The target is a bacterial glutaredoxin: MDDAPGDAVPVVMYATGGCVFCLLARRLLKKKGVAFQEIRVDRDPEQWDVMEARSGRHTVPQVFAGERHLGGYSDLAALDRAGELDAALGLSRPGG

The starting binder is a nanobody, numbered sequentially along its chain: QVQLVESGGGLVQPGGSLRLSCAASGFTLSDYRNTWVRQAPGKGPEWIADISGGSPRYRDDSTKGRFTISRDNAKNTLYLQMTSLKPEDTALYYCTAFGPPEDDPYEIIRYRGPGTQVTVSS

Modelled complex:
Amino acid sequence: MDDAPGDAVPVVMYATGGCVFCLLARRLLKKKGVAFQEIRVDRDPEQWDVMEARSGRHTVPQVFAGERHLGGYSDLAALDRAGELDAALGLSRPGG
Amino acid sequence: QVQLVESGGGLVQPGGSLRLSCAASGFTLSDYRNTWVRQAPGKGPEWIADISGGSPRYRDDSTKGRFTISRDNAKNTLYLQMTSLKPEDTALYYCTAFGPPEDDPYEIIRYRGPGTQVTVSS
């Protein structure tokens, strides 16, 4: 059945242009090879409000895997250093 | 502390012109992406234009041809020049600025003003 987190879990990043941590988060997600949707909240004012409501945060970037709030870039980097980011993104964890 | 205040709205006949202003205090507009947004009654907010690094961008050709975004850095003020106004331009117009929070230079927060009403009617 296709209920495994990695197979069905959409990844979304809320971002703006001119955002250092958005760039780093994007690079990290691309490096992991995960497909993700980037929502530009600087051109979609309704989506800024959605981002705040979903995350409880007032800044970008904010990253979600399905319903799970993974946080901003610092949070993603911490998960990666701990070897936990692949699982949080629903990816198979090599060797680990 | 950080404040954006819009002005220049009002009642205008179709075909008329208005210049909206957004005065910023507590921060420097040119360090941020500055945006005009409008919201008509019963509709969601609509991004109109932004300016970053002196380069304007517009949502579509119809607003670009009638609406011009600009900024006066000496006055720390953003402008929206509107011409050939139509009844469908009736909305609350507000500005936003996207930039880093004071103590976190790597993330982005949104600042927003209360808006100024533009009403276009015969």

The site combines target loops (Thr16, Cys19, Asp42, Arg43, His58 to Val60) with helical residues (Val20, Phe21, Pro45, Glu46, Trp48, Asp49). The binder's CDR3 runs from target Phe21 past Val60 to Trp48, while its framework, CDR1 and CDR2 meet the stretch from Asp42 to Glu46. All structures are predicted, and each effect reflects a computed assessment of the interface rather than a measurement.

## Trial 1: D50Y

D50Y in CDR2 is predicted to impair binding severely. Asp50 only grazes target Arg43, yet with tyrosine the binder has no reliable placement. Lost charge complementarity or added bulk could be responsible.

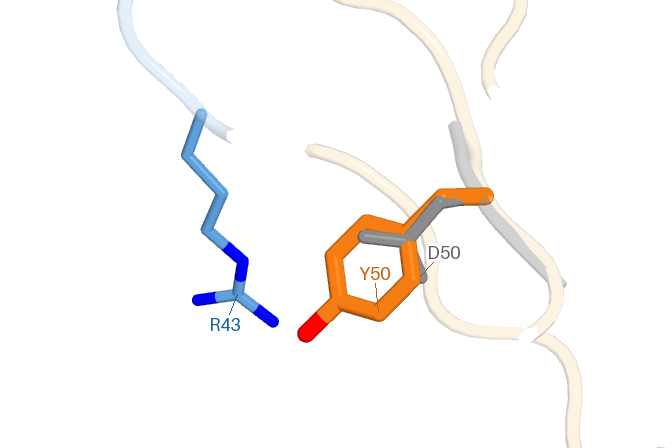
D50Y laid onto the earlier pose near target Arg43, with the old side chain gray, the new one orange and the target blue. Throughout, dashed lines are the polar contacts of just the one model drawn; only those that persist from model to model count as bonds in the text.

## Trial 2: R33G and I108L

Pairing R33G in CDR1 with I108L in CDR3 scores below the start. Arg33 forms a salt bridge with target Asp42, and Ile108 rests against target Cys19 and Val60, with a backbone hydrogen bond to the latter. The variant's pose is uncertain, and the two effects cannot be separated.

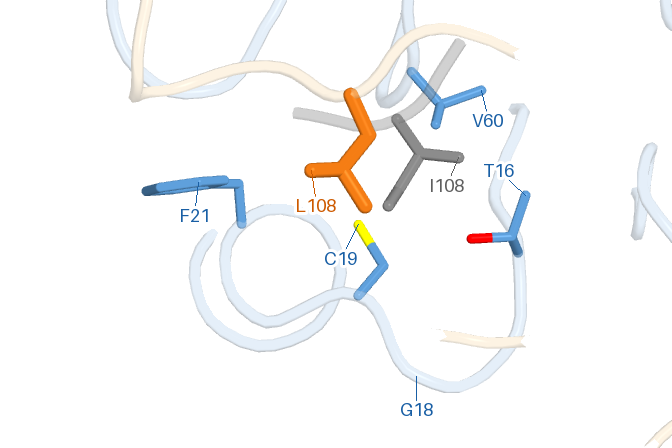
I108L among target Thr16, Gly18, Cys19, Phe21 and Val60.

## Trial 3: F98I

F98I in CDR3 is predicted to improve binding greatly and becomes the running best. Phenylalanine touches target Thr16, Asp42 and Trp48, whereas isoleucine keeps only Trp48. Binder Arg110 gains a backbone hydrogen bond with target His58, and binder Arg112 a salt bridge with target Asp49. The smaller side chain may let this stretch settle closer, outweighing the loss of binder Arg33's packing against target Asp42 and binder Glu107's hydrogen bond to target Thr59.

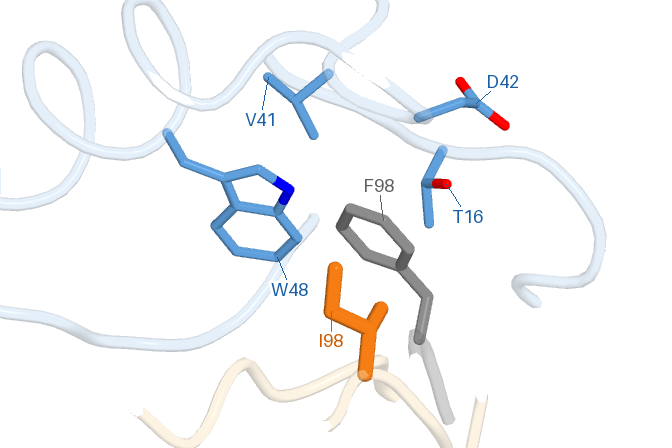
F98I with target Thr16, Val41, Asp42 and Trp48.

## Trial 4: I109Y

With I109Y in CDR3, the design ranks far lower than the running best. Ile109 lies against target His58 and Thr59, and tyrosine leaves no dependable pose. A compact aliphatic group probably fits here better than a long aromatic one.

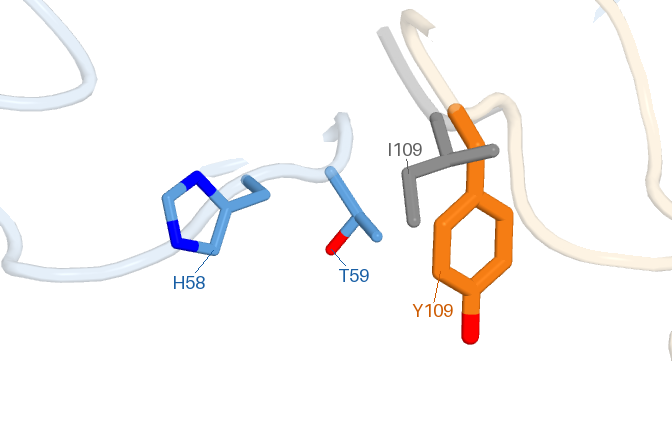
I109Y beside target His58 and Thr59.

## Trial 5: R110Y

R110Y in CDR3 sharply reduces predicted binding. Arg110 lies along target Trp48, forms salt bridges with Asp49 and Glu52, and bonds to the backbone of His58. The variant cannot be placed with confidence, plausibly because tyrosine offers a ring for packing but no positive charge for the two acids.

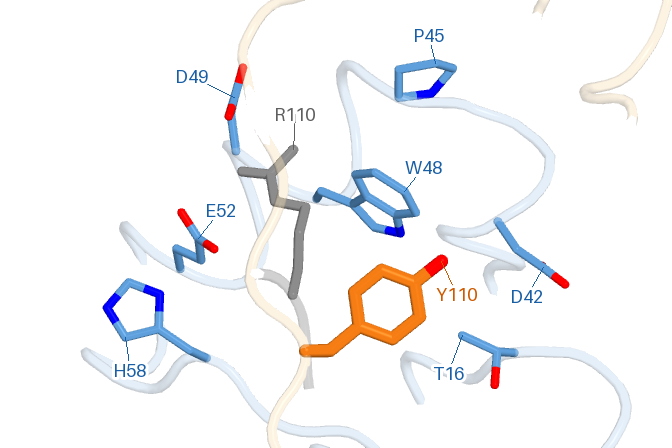
R110Y with target Trp48, Asp49, Glu52 and His58.

## Trial 6: Y106A and R110S

The CDR3 swaps Y106A and R110S together score far below the running best. Alanine removes the ring that covers target Val20 and Phe21, while serine lacks the reach and charge to pair with target Asp49 and Glu52. No clear pose emerges, and neither swap's share is isolated.

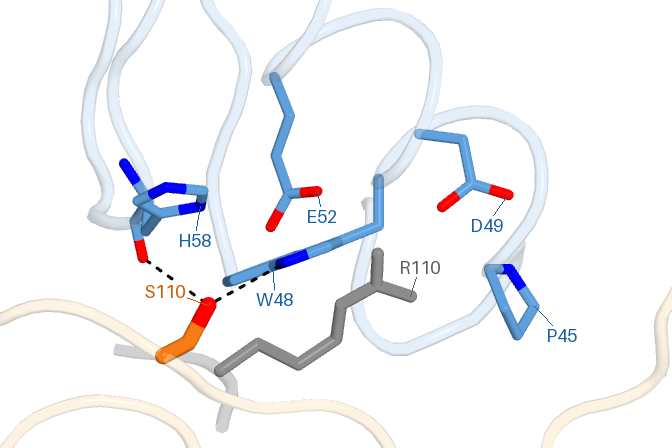
R110S near target Trp48, Asp49, Glu52 and His58.

## Trial 7: I108T and R110V

Predicted binding is greatly reduced by I108T with R110V. Threonine brings a hydroxyl to the nonpolar contact with target Cys19 and Val60, and valine cannot make arginine's salt bridges. Either could account for the unsettled pose.

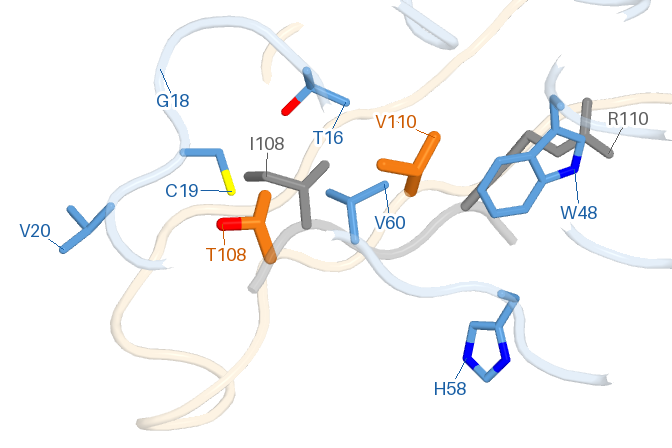
I108T and R110V with target Cys19, Trp48, His58 and Val60.

## Trial 8: Y106M and R110K

Y106M combined with R110K ranks far lower, with no trustworthy pose. Methionine replaces the ring against target Val20 and Phe21, and lysine keeps the charge but gives up arginine's flat guanidinium group. Charge alone may be insufficient beside target Trp48, Asp49 and Glu52, although the methionine could also contribute.

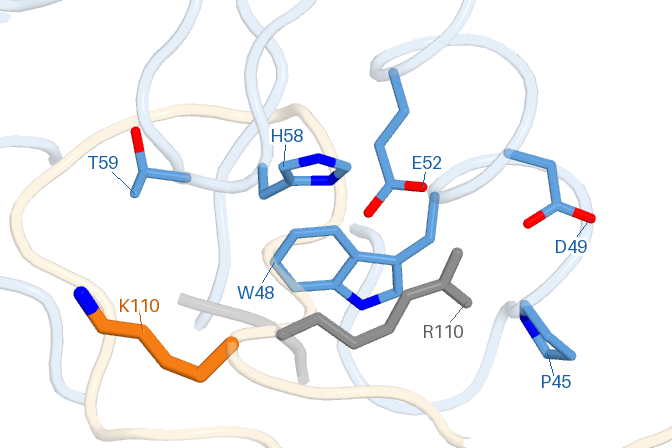
R110K laid onto the earlier pose, near target Trp48, Asp49, Glu52 and His58.

## Trial 9: R33A

R33A leaves predicted binding essentially unchanged and is not carried forward. In the running best, Arg33 sits near the like charge of target Arg43 and no longer pairs with Asp42. Alanine makes no stable contact, while binder Arg57 gains packing against target Arg43. The CDR1 arginine appears dispensable in this pose.

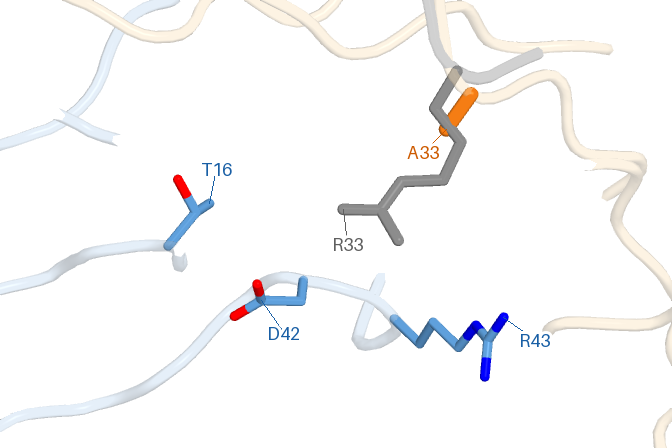
R33A with target Thr16, Asp42 and Arg43.

## Trial 10: E107P and R110Y

The modelled interface deteriorates badly with E107P and R110Y in CDR3. Glu107 rests on target Phe21 and Thr59, and proline could distort the loop there, but the new pose is too uncertain to tell. R110Y, which removes the charge facing target Asp49 and Glu52, already causes a large drop alone.

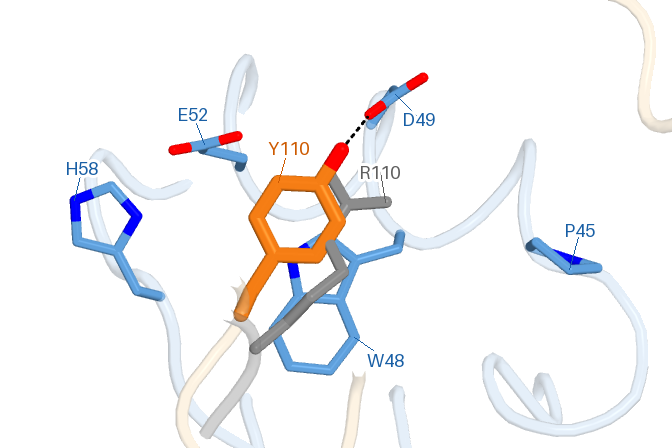
R110Y beside target Pro45, Trp48, Asp49, Glu52 and His58.

## Trial 11: Y106G

Y106G scores above the running best and is carried forward with F98I. Glycine gives up tyrosine's packing against target Val20 and Phe21 but preserves the backbone hydrogen bond with Phe21. Binder Arg57 also gains contact with target Arg43. The backbone seems to matter more than the ring here, and glycine's flexibility may ease the loop's fit.

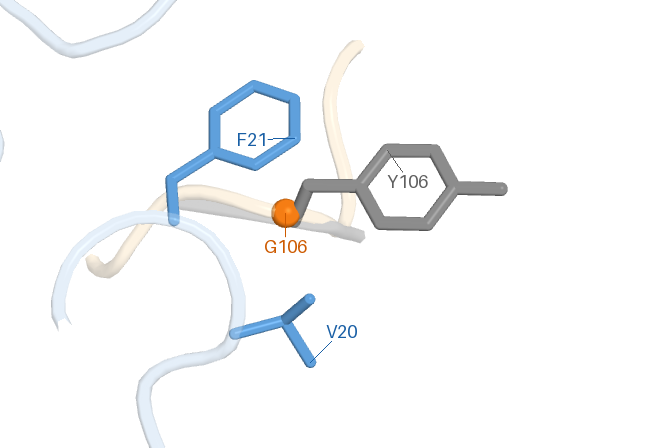
Y106G next to target Val20 and Phe21.

## Trial 12: T28I

T28I in CDR1 ranks about level with the running best and is not kept. Neither threonine nor isoleucine touches the target consistently, so the extra hydrophobic surface presumably has nothing to bury against.

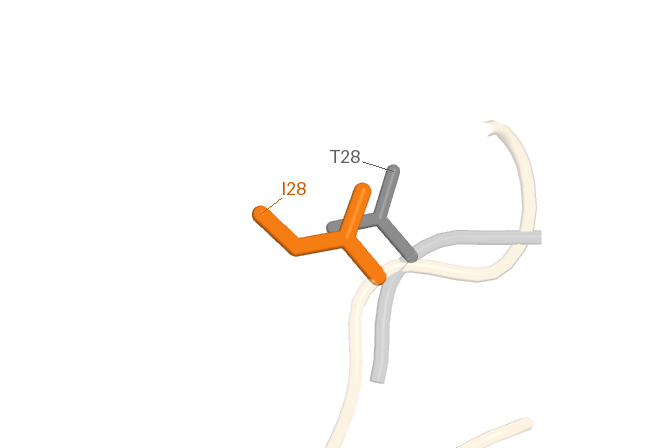
T28I, with no target residue close enough to be drawn.

## Trial 13: D50Q and E107I

Together, D50Q and E107I are predicted to impair binding strongly. Gln50 loses aspartate's slight contact with target Arg43, while Ile107 still meets target Phe21 and Thr59. Elsewhere, binder Trp47 comes away from target Arg43 and Pro45, and binder Ile108 from target Thr16. As in trial 1, losing the acid at position 50 may be costly, though this pair does not isolate it.

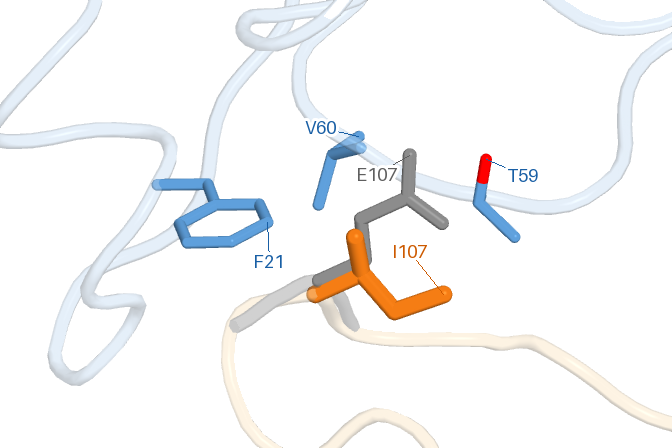
E107I with target Phe21, Thr59 and Val60.

## Trial 14: R33E and D104N

Predicted binding is improved by R33E in CDR1 with D104N in CDR3, and both join the running best. Position 33 has no persistent target contact before or after, and position 104 only brushes target Phe21 in either form. The contacts do not explain the gain, and neither swap can take the credit alone.

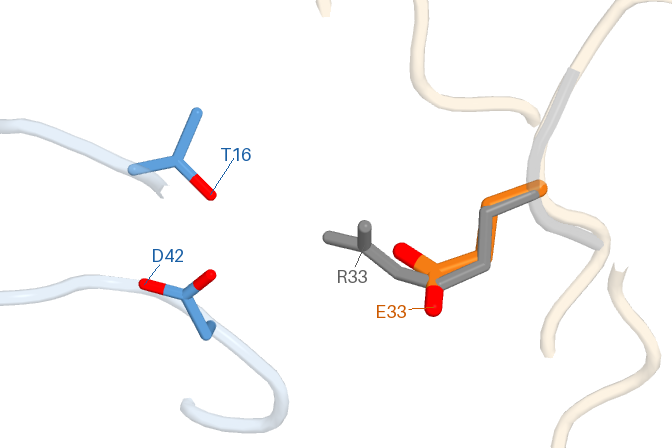
R33E near target Thr16 and Asp42.

## Trial 15: I108W

I108W scores far below the running best. Isoleucine nestles among target Thr16, Cys19 and Val60, whereas tryptophan lies against Gly18 and Cys19, keeping the backbone bond to Val60. Binder Ile109 and Arg110 lose their contacts with target His58, and binder Trp47 leaves target Pro45. Target Asp42 now touches binder Ile98 and sits near the like charge of binder Glu33. These scattered changes suggest that the large ring shifts the whole binder.

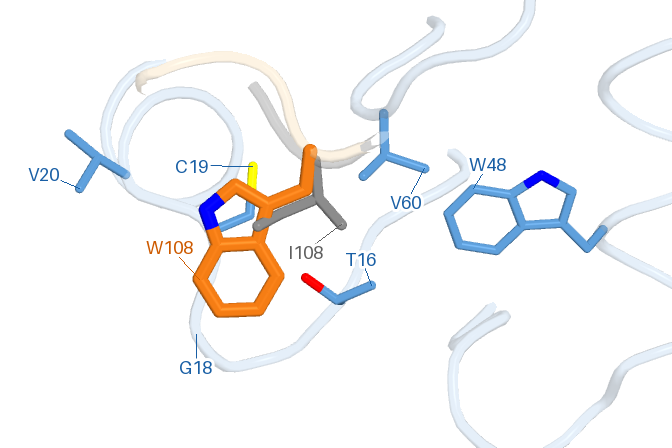
I108W among target Thr16, Gly18, Cys19 and Val60.

## Trial 16: P105Y and I108E

The design carrying P105Y and I108E in CDR3 ranks far lower. Pro105 has no regular target contact to lose, while glutamate puts a charge where Ile108 meets target Thr16, Cys19 and Val60. The pose is unresolved, and this pair alone cannot assign the loss.

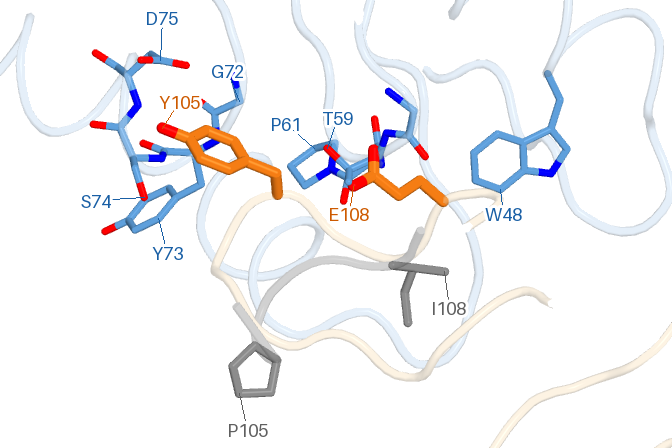
I108E and P105Y laid onto the earlier pose, with target residues including Trp48, Val60 and Tyr73.

## Trial 17: I108E

I108E alone is predicted to impair binding severely, again without a reliable pose. It is therefore enough to explain the previous result. The likely cause is the cost of burying a carboxylate against target Cys19 and Val60.

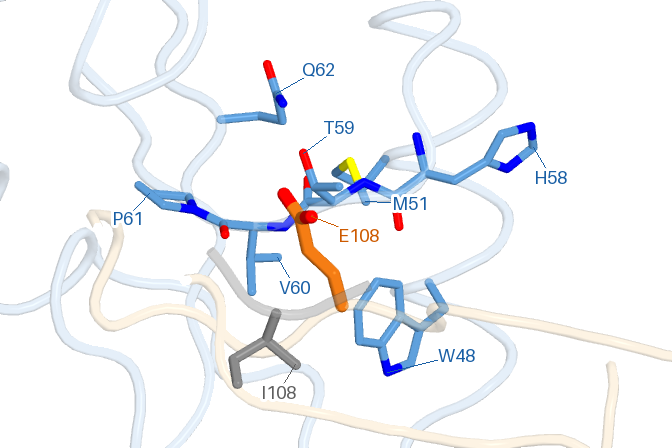
I108E laid onto the earlier pose, with target residues including His58, Thr59 and Val60.

## The overall best

The design from trial 14 ranks highest, far above the start, and carries R33E, F98I, D104N and Y106G: QVQLVESGGGLVQPGGSLRLSCAASGFTLSDYENTWVRQAPGKGPEWIADISGGSPRYRDDSTKGRFTISRDNAKNTLYLQMTSLKPEDTALYYCTAIGPPEDNPGEIIRYRGPGTQVTVSS

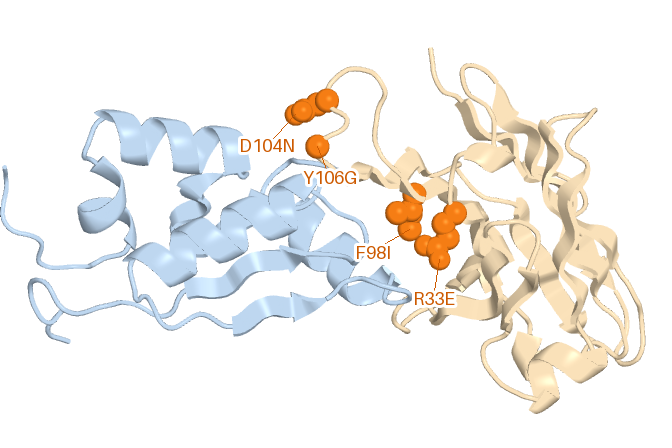
The final complex, with the target pale blue, the binder pale orange and side chains that differ from the start as orange spheres.

## What the target wants

The final interface is confidently predicted and centres on CDR3, where binder Gly106, Ile108 and Arg110 make backbone hydrogen bonds with target Phe21, Val60 and His58, respectively. The predictions favor compact hydrophobic side chains along this loop: Ile98 against target Trp48, Ile108 against target Thr16, Cys19 and Val60, and Ile109 against target His58 and Thr59. They also favor arginine at 110, which spans target Trp48, Asp49 and Glu52, with binder Arg112 adding a salt bridge to Asp49. Position 106 needs no side chain.

Beside the loop, binder Val37, Pro45 and Trp47 supply a nonpolar surface for target Pro45. Binder Asp50 forms a salt bridge with target Arg43 in the final model, and both variants that replace it rank far lower.

The predictions argue against aromatic bulk at binder positions 50, 98, 108 and 109, and against an acid at 108. Every variant lacking Arg110 also scores far lower, although only tyrosine is tested there alone.